Designing an antibody Fv against a bacterial XRE family transcriptional regulator

The binder covers a largely polar surface of this XRE family regulator: a helix bearing charged residues and serines, the short loop that follows it, and the edges of neighboring helices and loops. All structures and binding effects described here are computed, and none has been measured.

Target sequence: MPSKLIPAVAETVKSLRKSSGLTQEELAAAAELDRTYISGIERGVRNVSLSSIEKLSNALSMTLPDFFDELRNVLIQRDAD

Starting Fv: VH: EVQLVQSGAEVKKPGASVKVSCKASGYTRTNIAIHWVRQAPGQGLEWMGRIALLIGITNYAQKFQGRVTMTRDTSISTAYMELSRLRSDDTAVYYCARYPLDYWGQGTLVTVSS VL: QSVLTQPPSVSEAPRQRVTISCSGSSSNFEELDVHWYQQLPGKAPKLLIYYDNRRAAGVSDRFSGSKSGTSASLAISGLQSEDEADYYCAADDDSTGDFVFGGGTKLTVL

Here is the predicted structure of the unmutated complex.
Amino acid sequence: MPSKLIPAVAETVKSLRKSSGLTQEELAAAAELDRTYISGIERGVRNVSLSSIEKLSNALSMTLPDFFDELRNVLIQRDAD
Amino acid sequence: EVQLVQSGAEVKKPGASVKVSCKASGYTRTNIAIHWVRQAPGQGLEWMGRIALLIGITNYAQKFQGRVTMTRDTSISTAYMELSRLRSDDTAVYYCARYPLDYWGQGTLVTVSS
Amino acid sequence: QSVLTQPPSVSEAPRQRVTISCSGSSSNFEELDVHWYQQLPGKAPKLLIYYDNRRAAGVSDRFSGSKSGTSASLAISGLQSEDEADYYCAADDDSTGDFVFGGGTKLTVL
Repeated sequence: MPSKLIPAVAETVKSLRKSSGLTQEELAAAAELDRTYISGIERGVRNVSLSSIEKLSNALSMTLPDFFDELRNVLIQRDAD
Repeated sequence: EVQLVQSGAEVKKPGASVKVSCKASGYTRTNIAIHWVRQAPGQGLEWMGRIALLIGITNYAQKFQGRVTMTRDTSISTAYMELSRLRSDDTAVYYCARYPLDYWGQGTLVTVSS
Repeated sequence: QSVLTQPPSVSEAPRQRVTISCSGSSSNFEELDVHWYQQLPGKAPKLLIYYDNRRAAGVSDRFSGSKSGTSASLAISGLQSEDEADYYCAADDDSTGDFVFGGGTKLTVL
């Protein structure tokens, strides 16, 4: 049974990064995470930690509630498909 | 309602520069990228580059590297694209759009003629 | 840099189905995100499909996208006269930030 959450987080992080105009390397630098870790998150092959979500949210200049609002929207859209 | 409003049409001579503005309004999020795309008469779309409005990071298409400069003024939510050393084949409509290019400005016609 | 090849034109009868291809020259094409845009005469482009197969808000389910190997496709079913337009694919490289359009395809509904 494939996870619903892992691919939704992957899409959310990718979409927010791209809409912010950042490469994976630039987001990695801003979040103080490895680029390969971010690549793994966005490909849906990595189960992201809560602390990493907080680092990513800060690097994307988003509050945690706003980040989770976007994730909620992605989950809703994916369920409608 | 999100809008991207561009500056008006321009007529330029070869060798000059042009600077097109793109003001974002009705927007809920300030950390966005503005992309610039041009289209010569009867031709296809050509991506020129993008700028992250919040932090100013740019990425330019290789074809325009060295001739294009993208800047922004965050206080008025406005992006700028400047193209230098213009030549006649730079005649085109220049569009701004936000990622994933789902909202587009109305376009700015730049005519380069001698 | 990616080069995207589209047929210059396609045509098909009303109510039929047409596909428009987009072939990539890069070895990493499978890793790129492909988007599709419709451009009506005199208008700015309109996003139809993003991330290979996700329909943009308000886009009819007559439009669908797919990608496999070095090729992507836009399919339009139930063709209508208002579907006559130019269609562009674009490739979006996550790692470099590069973005490129295909040459465009003119769709005629006969």

Binder residues are marked HC (heavy chain) or LC (light chain), and unmarked residues belong to the target. Numbering is sequential along each chain and follows no antibody scheme. At the outset, the HC loops lie around S19, S20 and G21, while the LC loops meet the charged residues E11, K14, R17 and K18.

1. HC R29, in CDR-H1, hydrogen-bonds to S20, HC I55 grazes L22, and LC N53 has no lasting contact. What happens to binding in the HC R29F/HC I55T/LC N53D variant? It likely goes down, so the starting design is kept. HC F29 and LC D53 find no partner, and HC T55 still only grazes L22. Hydrogen bonds from HC N31 to S20 and the L60 backbone disappear, as does that from LC Y51 to S15. Removing the arginine may unsettle this polar network, though the other mutations could contribute.

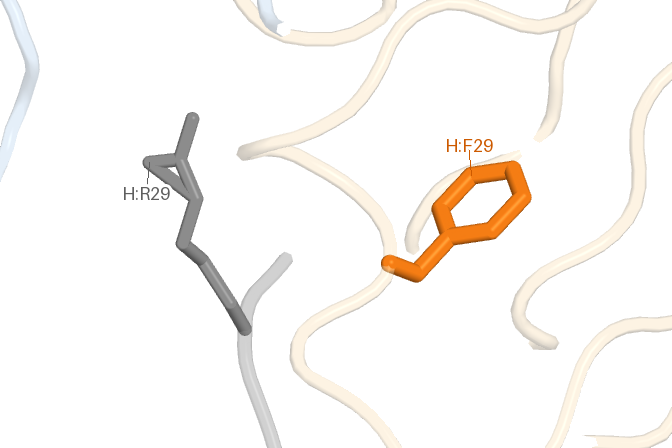
HC R29F, with the old binder laid onto the new pose and no target residue near enough to draw; close-ups show old side chains gray, new ones orange and target residues blue. Throughout, dashed lines are the polar contacts of just the one model drawn; the text follows the consensus of the predictions, so the two can differ.

2. In CDR-H2, HC R50 brushes G21 and T23 and HC A52 rests on G21, while LC D92, in CDR-L3, forms a salt bridge with K18. If HC R50T/HC A52V/LC D92R were made, would binding suffer? Yes, it is predicted to suffer. The binder shifts: HC T50 loses touch, HC V52 lies against L22 and E26, and LC R92 bonds to the G21 backbone. The backbone hydrogen bond between HC A33 and S19 breaks. Reversing the charge that faced K18 is a plausible cause, but it is not tested alone.

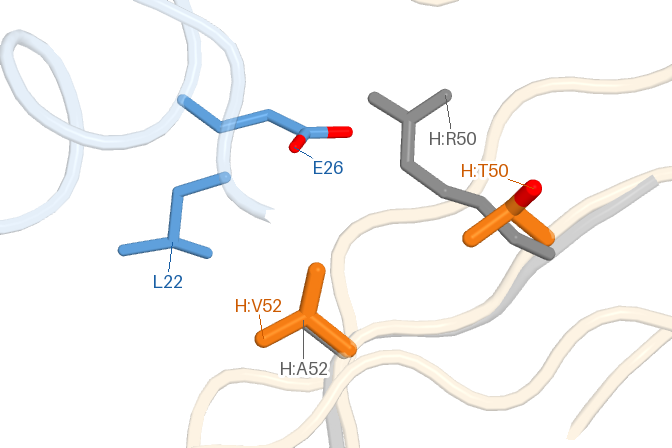
HC A52V and HC R50T with L22 and E26, the old binder laid onto the new pose.

3. HC N31, in CDR-H1, sits against S20 and hydrogen-bonds to it and to the L60 backbone, while HC R50 skims G21 and T23. Does HC N31H/HC R50S leave the target bound more firmly than the best design so far does? No, less firmly, by prediction. HC H31 leans on S61 without the asparagine's bonds, HC S50 makes no stable contact, and HC I57 leaves E26. The small amide probably fits beside S20 better than a ring does, although HC R50S may share the blame.

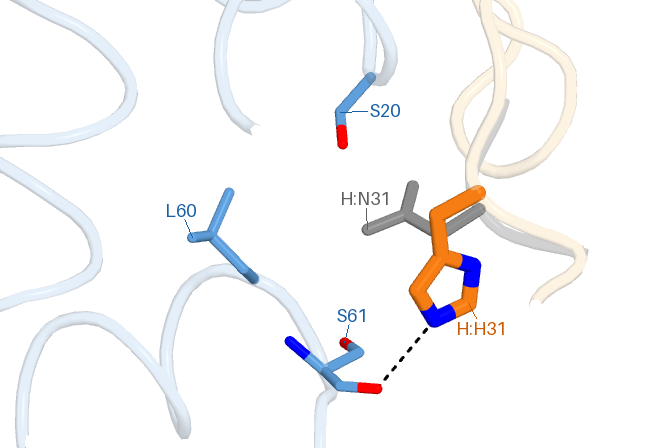
HC N31H with S20, L60 and S61.

4. HC Y99, in CDR-H3, lies against K18 and S19. What happens to binding in the HC Y99F variant? It likely stays put, and the mutation is not adopted. Phenylalanine covers the same residues, suggesting that the hydroxyl adds little. HC A52 parts from G21 and LC D33 from K18, at no evident net cost.

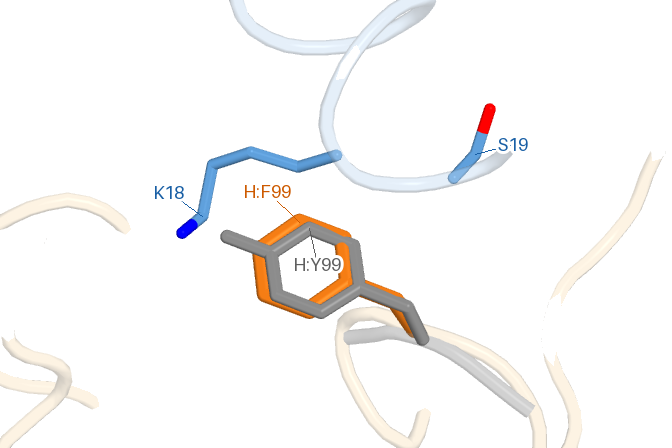
HC Y99F with K18 and S19.

5. If HC Y99Q were made, replacing that same ring over K18 and S19, would binding suffer? Yes, it is expected to. Glutamine still touches K18 and S19, so the contacts alone do not explain the drop. Since tyrosine and phenylalanine fare alike, a broad, rigid ring may cover the lysine's hydrocarbon stem better than a flexible polar chain.

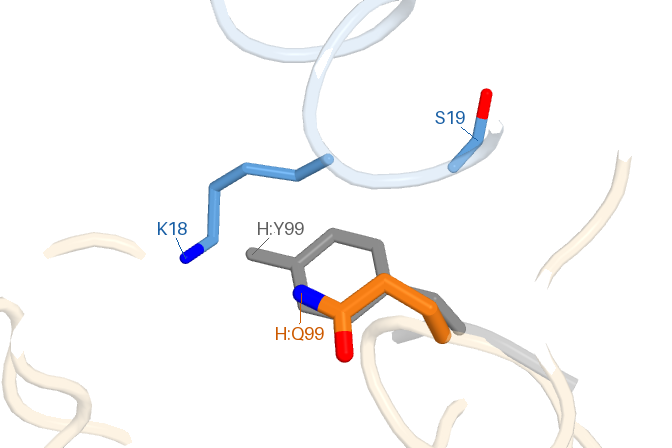
HC Y99Q with K18 and S19.

6. LC Y51, in CDR-L2, rests on S15 and hydrogen-bonds to it. Does LC Y51K leave the target more firmly bound? No, about as firmly in the prediction, so the starting design stays. Lysine keeps a hydrogen bond to S15 and adds a salt bridge with E11, but the packing on S15 goes, along with the bridge from LC D33 to K18. Gains and losses appear to cancel.

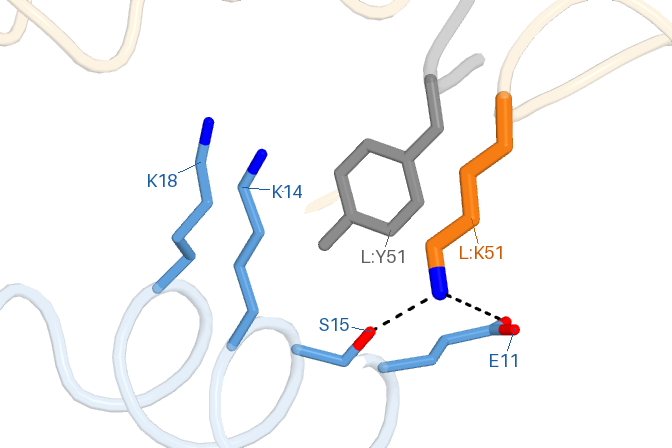
LC Y51K with E11, K14, S15 and K18.

7. LC D94, in CDR-L3, forms salt bridges with R17 and K18 and lies against K18, with the acidic E42 nearby. What happens to binding in the LC D94N variant? It likely goes up, making this the best design so far. Asparagine hydrogen-bonds to R17 and K18, and its backbone also bonds to R17, although LC D33 loses its bridge to K18. A neutral amide probably keeps the basic residues engaged while escaping repulsion from E42.

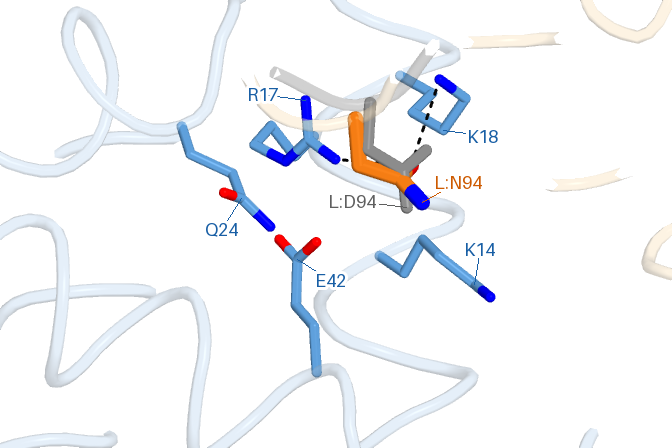
LC D94N with K14, R17, K18, Q24 and E42.

8. HC I57, in CDR-H2, leans on E26, HC Y99 covers K18 and S19, and LC S95 lightly touches T23, Q24 and R35. If HC I57K/HC Y99F/LC S95N were added, would binding suffer? No, predicted binding actually improves, and all three mutations are carried forward. HC K57 stays against E26 and now forms a salt bridge with it, while HC F99 and LC N95 keep their predecessors' contacts. LC Y51 gains contact with K18 and the S15 backbone, and HC A52 leaves G21. The new charge pair is the most obvious explanation, given that HC Y99F alone changes little, but no variant isolates it.

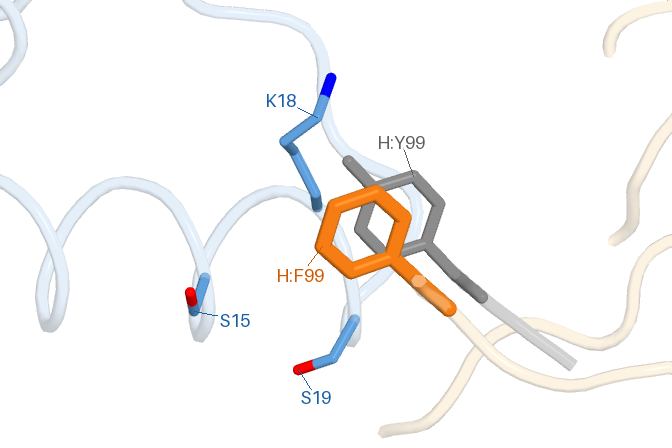
HC Y99F with S15, K18 and S19.

9. HC A33, in CDR-H1, shares a backbone-to-backbone hydrogen bond with S19. Does HC A33V hold the target more firmly than the best design so far? No, the computed hold is less firm. Valine presses on S19, but the backbone bond is gone. HC R29 loses its bond to S20, and packing is lost between HC N31 and S20 and between HC F99 and S19. A side chain that branches so near the backbone may keep the loop from seating.

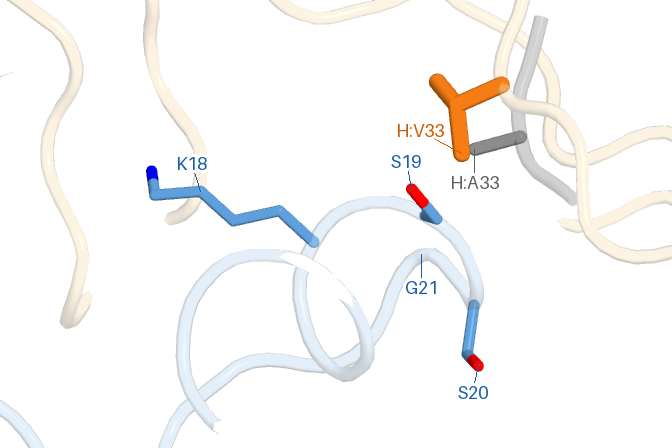
HC A33V with K18, S19, S20 and G21.

10. HC R29 now hydrogen-bonds to S19, S20 and the L16 backbone, whereas LC N28, in CDR-L1, has no regular partner. What happens to binding in the HC R29F/LC N28K variant? It likely falls sharply. Neither new residue engages the target, and HC N31 loses its hold on S20 and L60, bonding to the S61 backbone instead. Both variants containing HC R29F disturb HC N31 in much the same way, which suggests that the arginine helps position the loop, though it is never changed alone.

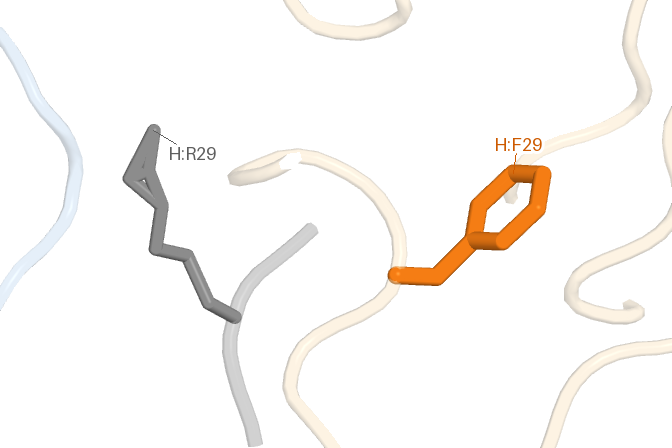
HC R29F, with the old binder laid onto the new pose and no target residue near enough to draw.

11. HC A33 has its backbone bond to S19, and LC R54, in CDR-L2, bridges to E11 and D81 while lying against the like-charged R78. If HC A33Q/LC R54W were made, would binding suffer? Yes, modelled binding weakens. HC Q33 touches S19 and bonds to the K18 backbone, but the backbone link to S19 is lost. LC W54 spreads over P7, E11, V74 and R78, and HC R29 moves from the serines to L16 and E70. The added packing apparently fails to repay the lost salt bridges and backbone bond, and each mutation's share is unknown.

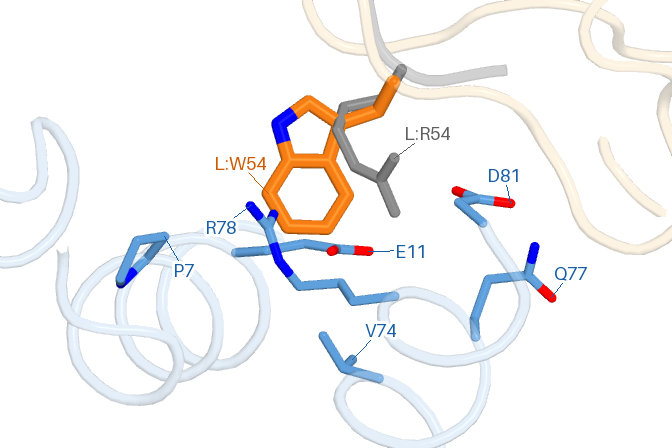
LC R54W with P7, E11, V74, Q77, R78 and D81.

12. HC A33 still pairs with the S19 backbone, and LC N95, in CDR-L3, just reaches T23, Q24 and R35. Does HC A33M/LC N95D leave the target more firmly bound? Yes, more firmly by prediction, and this becomes the best design so far. Methionine lies against S19 while preserving the backbone bond, and LC D95 merely grazes T23. HC R29 trades its serine bonds for packing against L16 and E70 and a salt bridge with E70, while HC F99 leaves S19. Those shifts also occur in the HC A33Q variant, so they seem insufficient alone. An unbranched, nonpolar side chain may add contact without displacing the backbone, but LC N95D could also contribute.

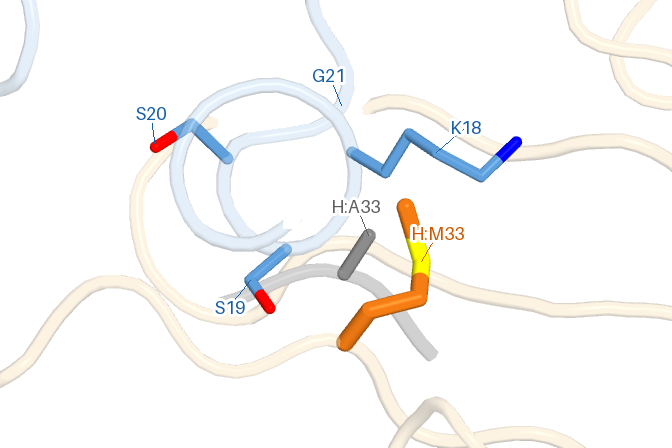
HC A33M with K18, S19, S20 and G21.

13. HC P100, in CDR-H3, has no persistent contact, and LC D95 only brushes T23. What happens to binding in the HC P100I/LC D95N variant? It likely drops a long way. HC I100 skims K18 and LC N95 settles on R35, while HC R29 comes away from L16 and E70. Since LC N95 is tolerated in an earlier best design, suspicion falls on losing the proline, whose ring may shape CDR-H3, but the two effects are not separated.

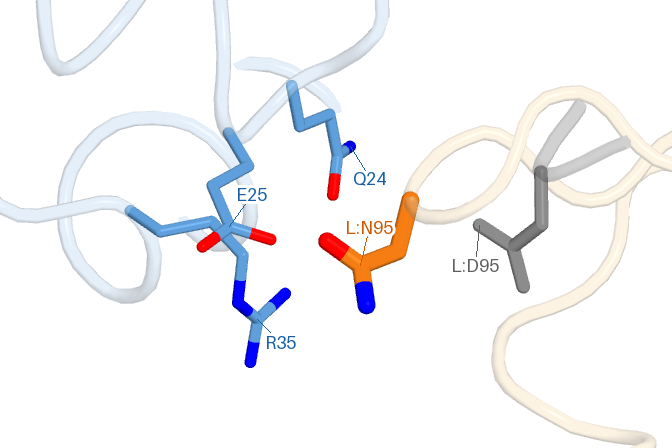
LC D95N with Q24, E25 and R35.

14. HC M33 rests on S19 and bonds to it backbone to backbone. If HC M33V were made, would binding suffer? Yes, it is predicted to suffer badly. Valine again touches S19 without the backbone bond, and HC R29 loses L16 and E70. Valine fares worse than both the smaller alanine and the longer methionine, which points to its branched shape more than its size.

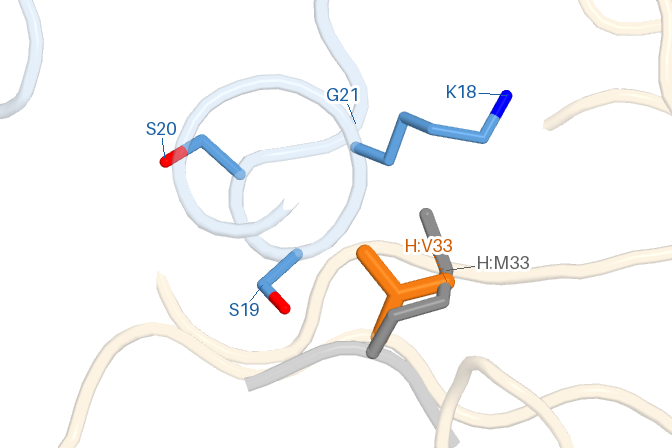
HC M33V with K18, S19, S20 and G21.

15. HC N31 hydrogen-bonds to S20 and the L60 backbone and nestles against S20 and M62. Does HC N31F leave the target more firmly bound than the best design so far does? No, far less firmly, as computed. The ring touches S19, S20, L60 and M62 but cannot make the amide's bonds. HC M33 also loses its backbone bond to S19, and HC R29 lifts off L16 and M62. The bulky ring probably leaves polar groups unsatisfied and displaces its neighbors.

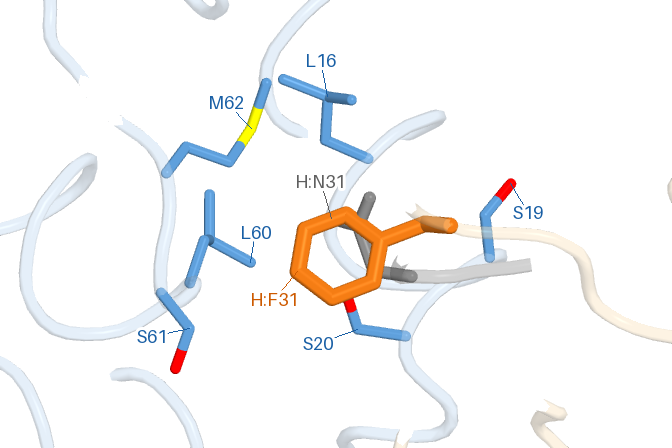
HC N31F with L16, S19, S20, L60, S61 and M62.

The best design overall is variant 12, which differs from the start by HC A33M/HC I57K/HC Y99F/LC D94N/LC S95D. It is predicted to bind far better than the starting Fv, and its interface is modelled with confidence.

Final Fv: VH: EVQLVQSGAEVKKPGASVKVSCKASGYTRTNIMIHWVRQAPGQGLEWMGRIALLIGKTNYAQKFQGRVTMTRDTSISTAYMELSRLRSDDTAVYYCARFPLDYWGQGTLVTVSS VL: QSVLTQPPSVSEAPRQRVTISCSGSSSNFEELDVHWYQQLPGKAPKLLIYYDNRRAAGVSDRFSGSKSGTSASLAISGLQSEDEADYYCAADDNDTGDFVFGGGTKLTVL

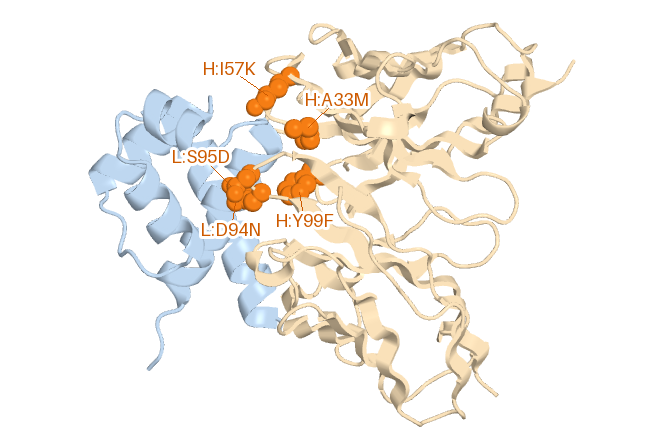
The whole final complex, with the target pale blue, the binder pale orange and side chains that differ from the start as orange spheres.

The predictions favor a closely seated CDR-H1. That means HC R29 reaching L16, M62 and E70, the small amide of HC N31 bonding to S20 and the L60 backbone, and a residue at HC 33 that preserves the backbone bond to S19, as methionine and alanine do. In CDR-H3, they favor an aromatic ring at HC 99 over K18 and, less certainly, proline at HC 100.

Around this core, the favored design matches the target's charges: HC K57 with E26, LC D33 with K14 and K18, LC D92 with K18, LC R54 with E11 and D81, and LC R55 with D81. LC 94 does better with a neutral amide, probably because E42 lies close by, and LC 51 accepts tyrosine or lysine beside S15. The predictions most clearly disfavor phenylalanine at HC 31, valine at HC 33 and glutamine at HC 99. Combined mutations also suggest avoiding a positive charge at LC 92, or aromatic replacements for HC R29 and LC R54. On this surface, extra packing tends to be favored only when the central hydrogen bonds survive.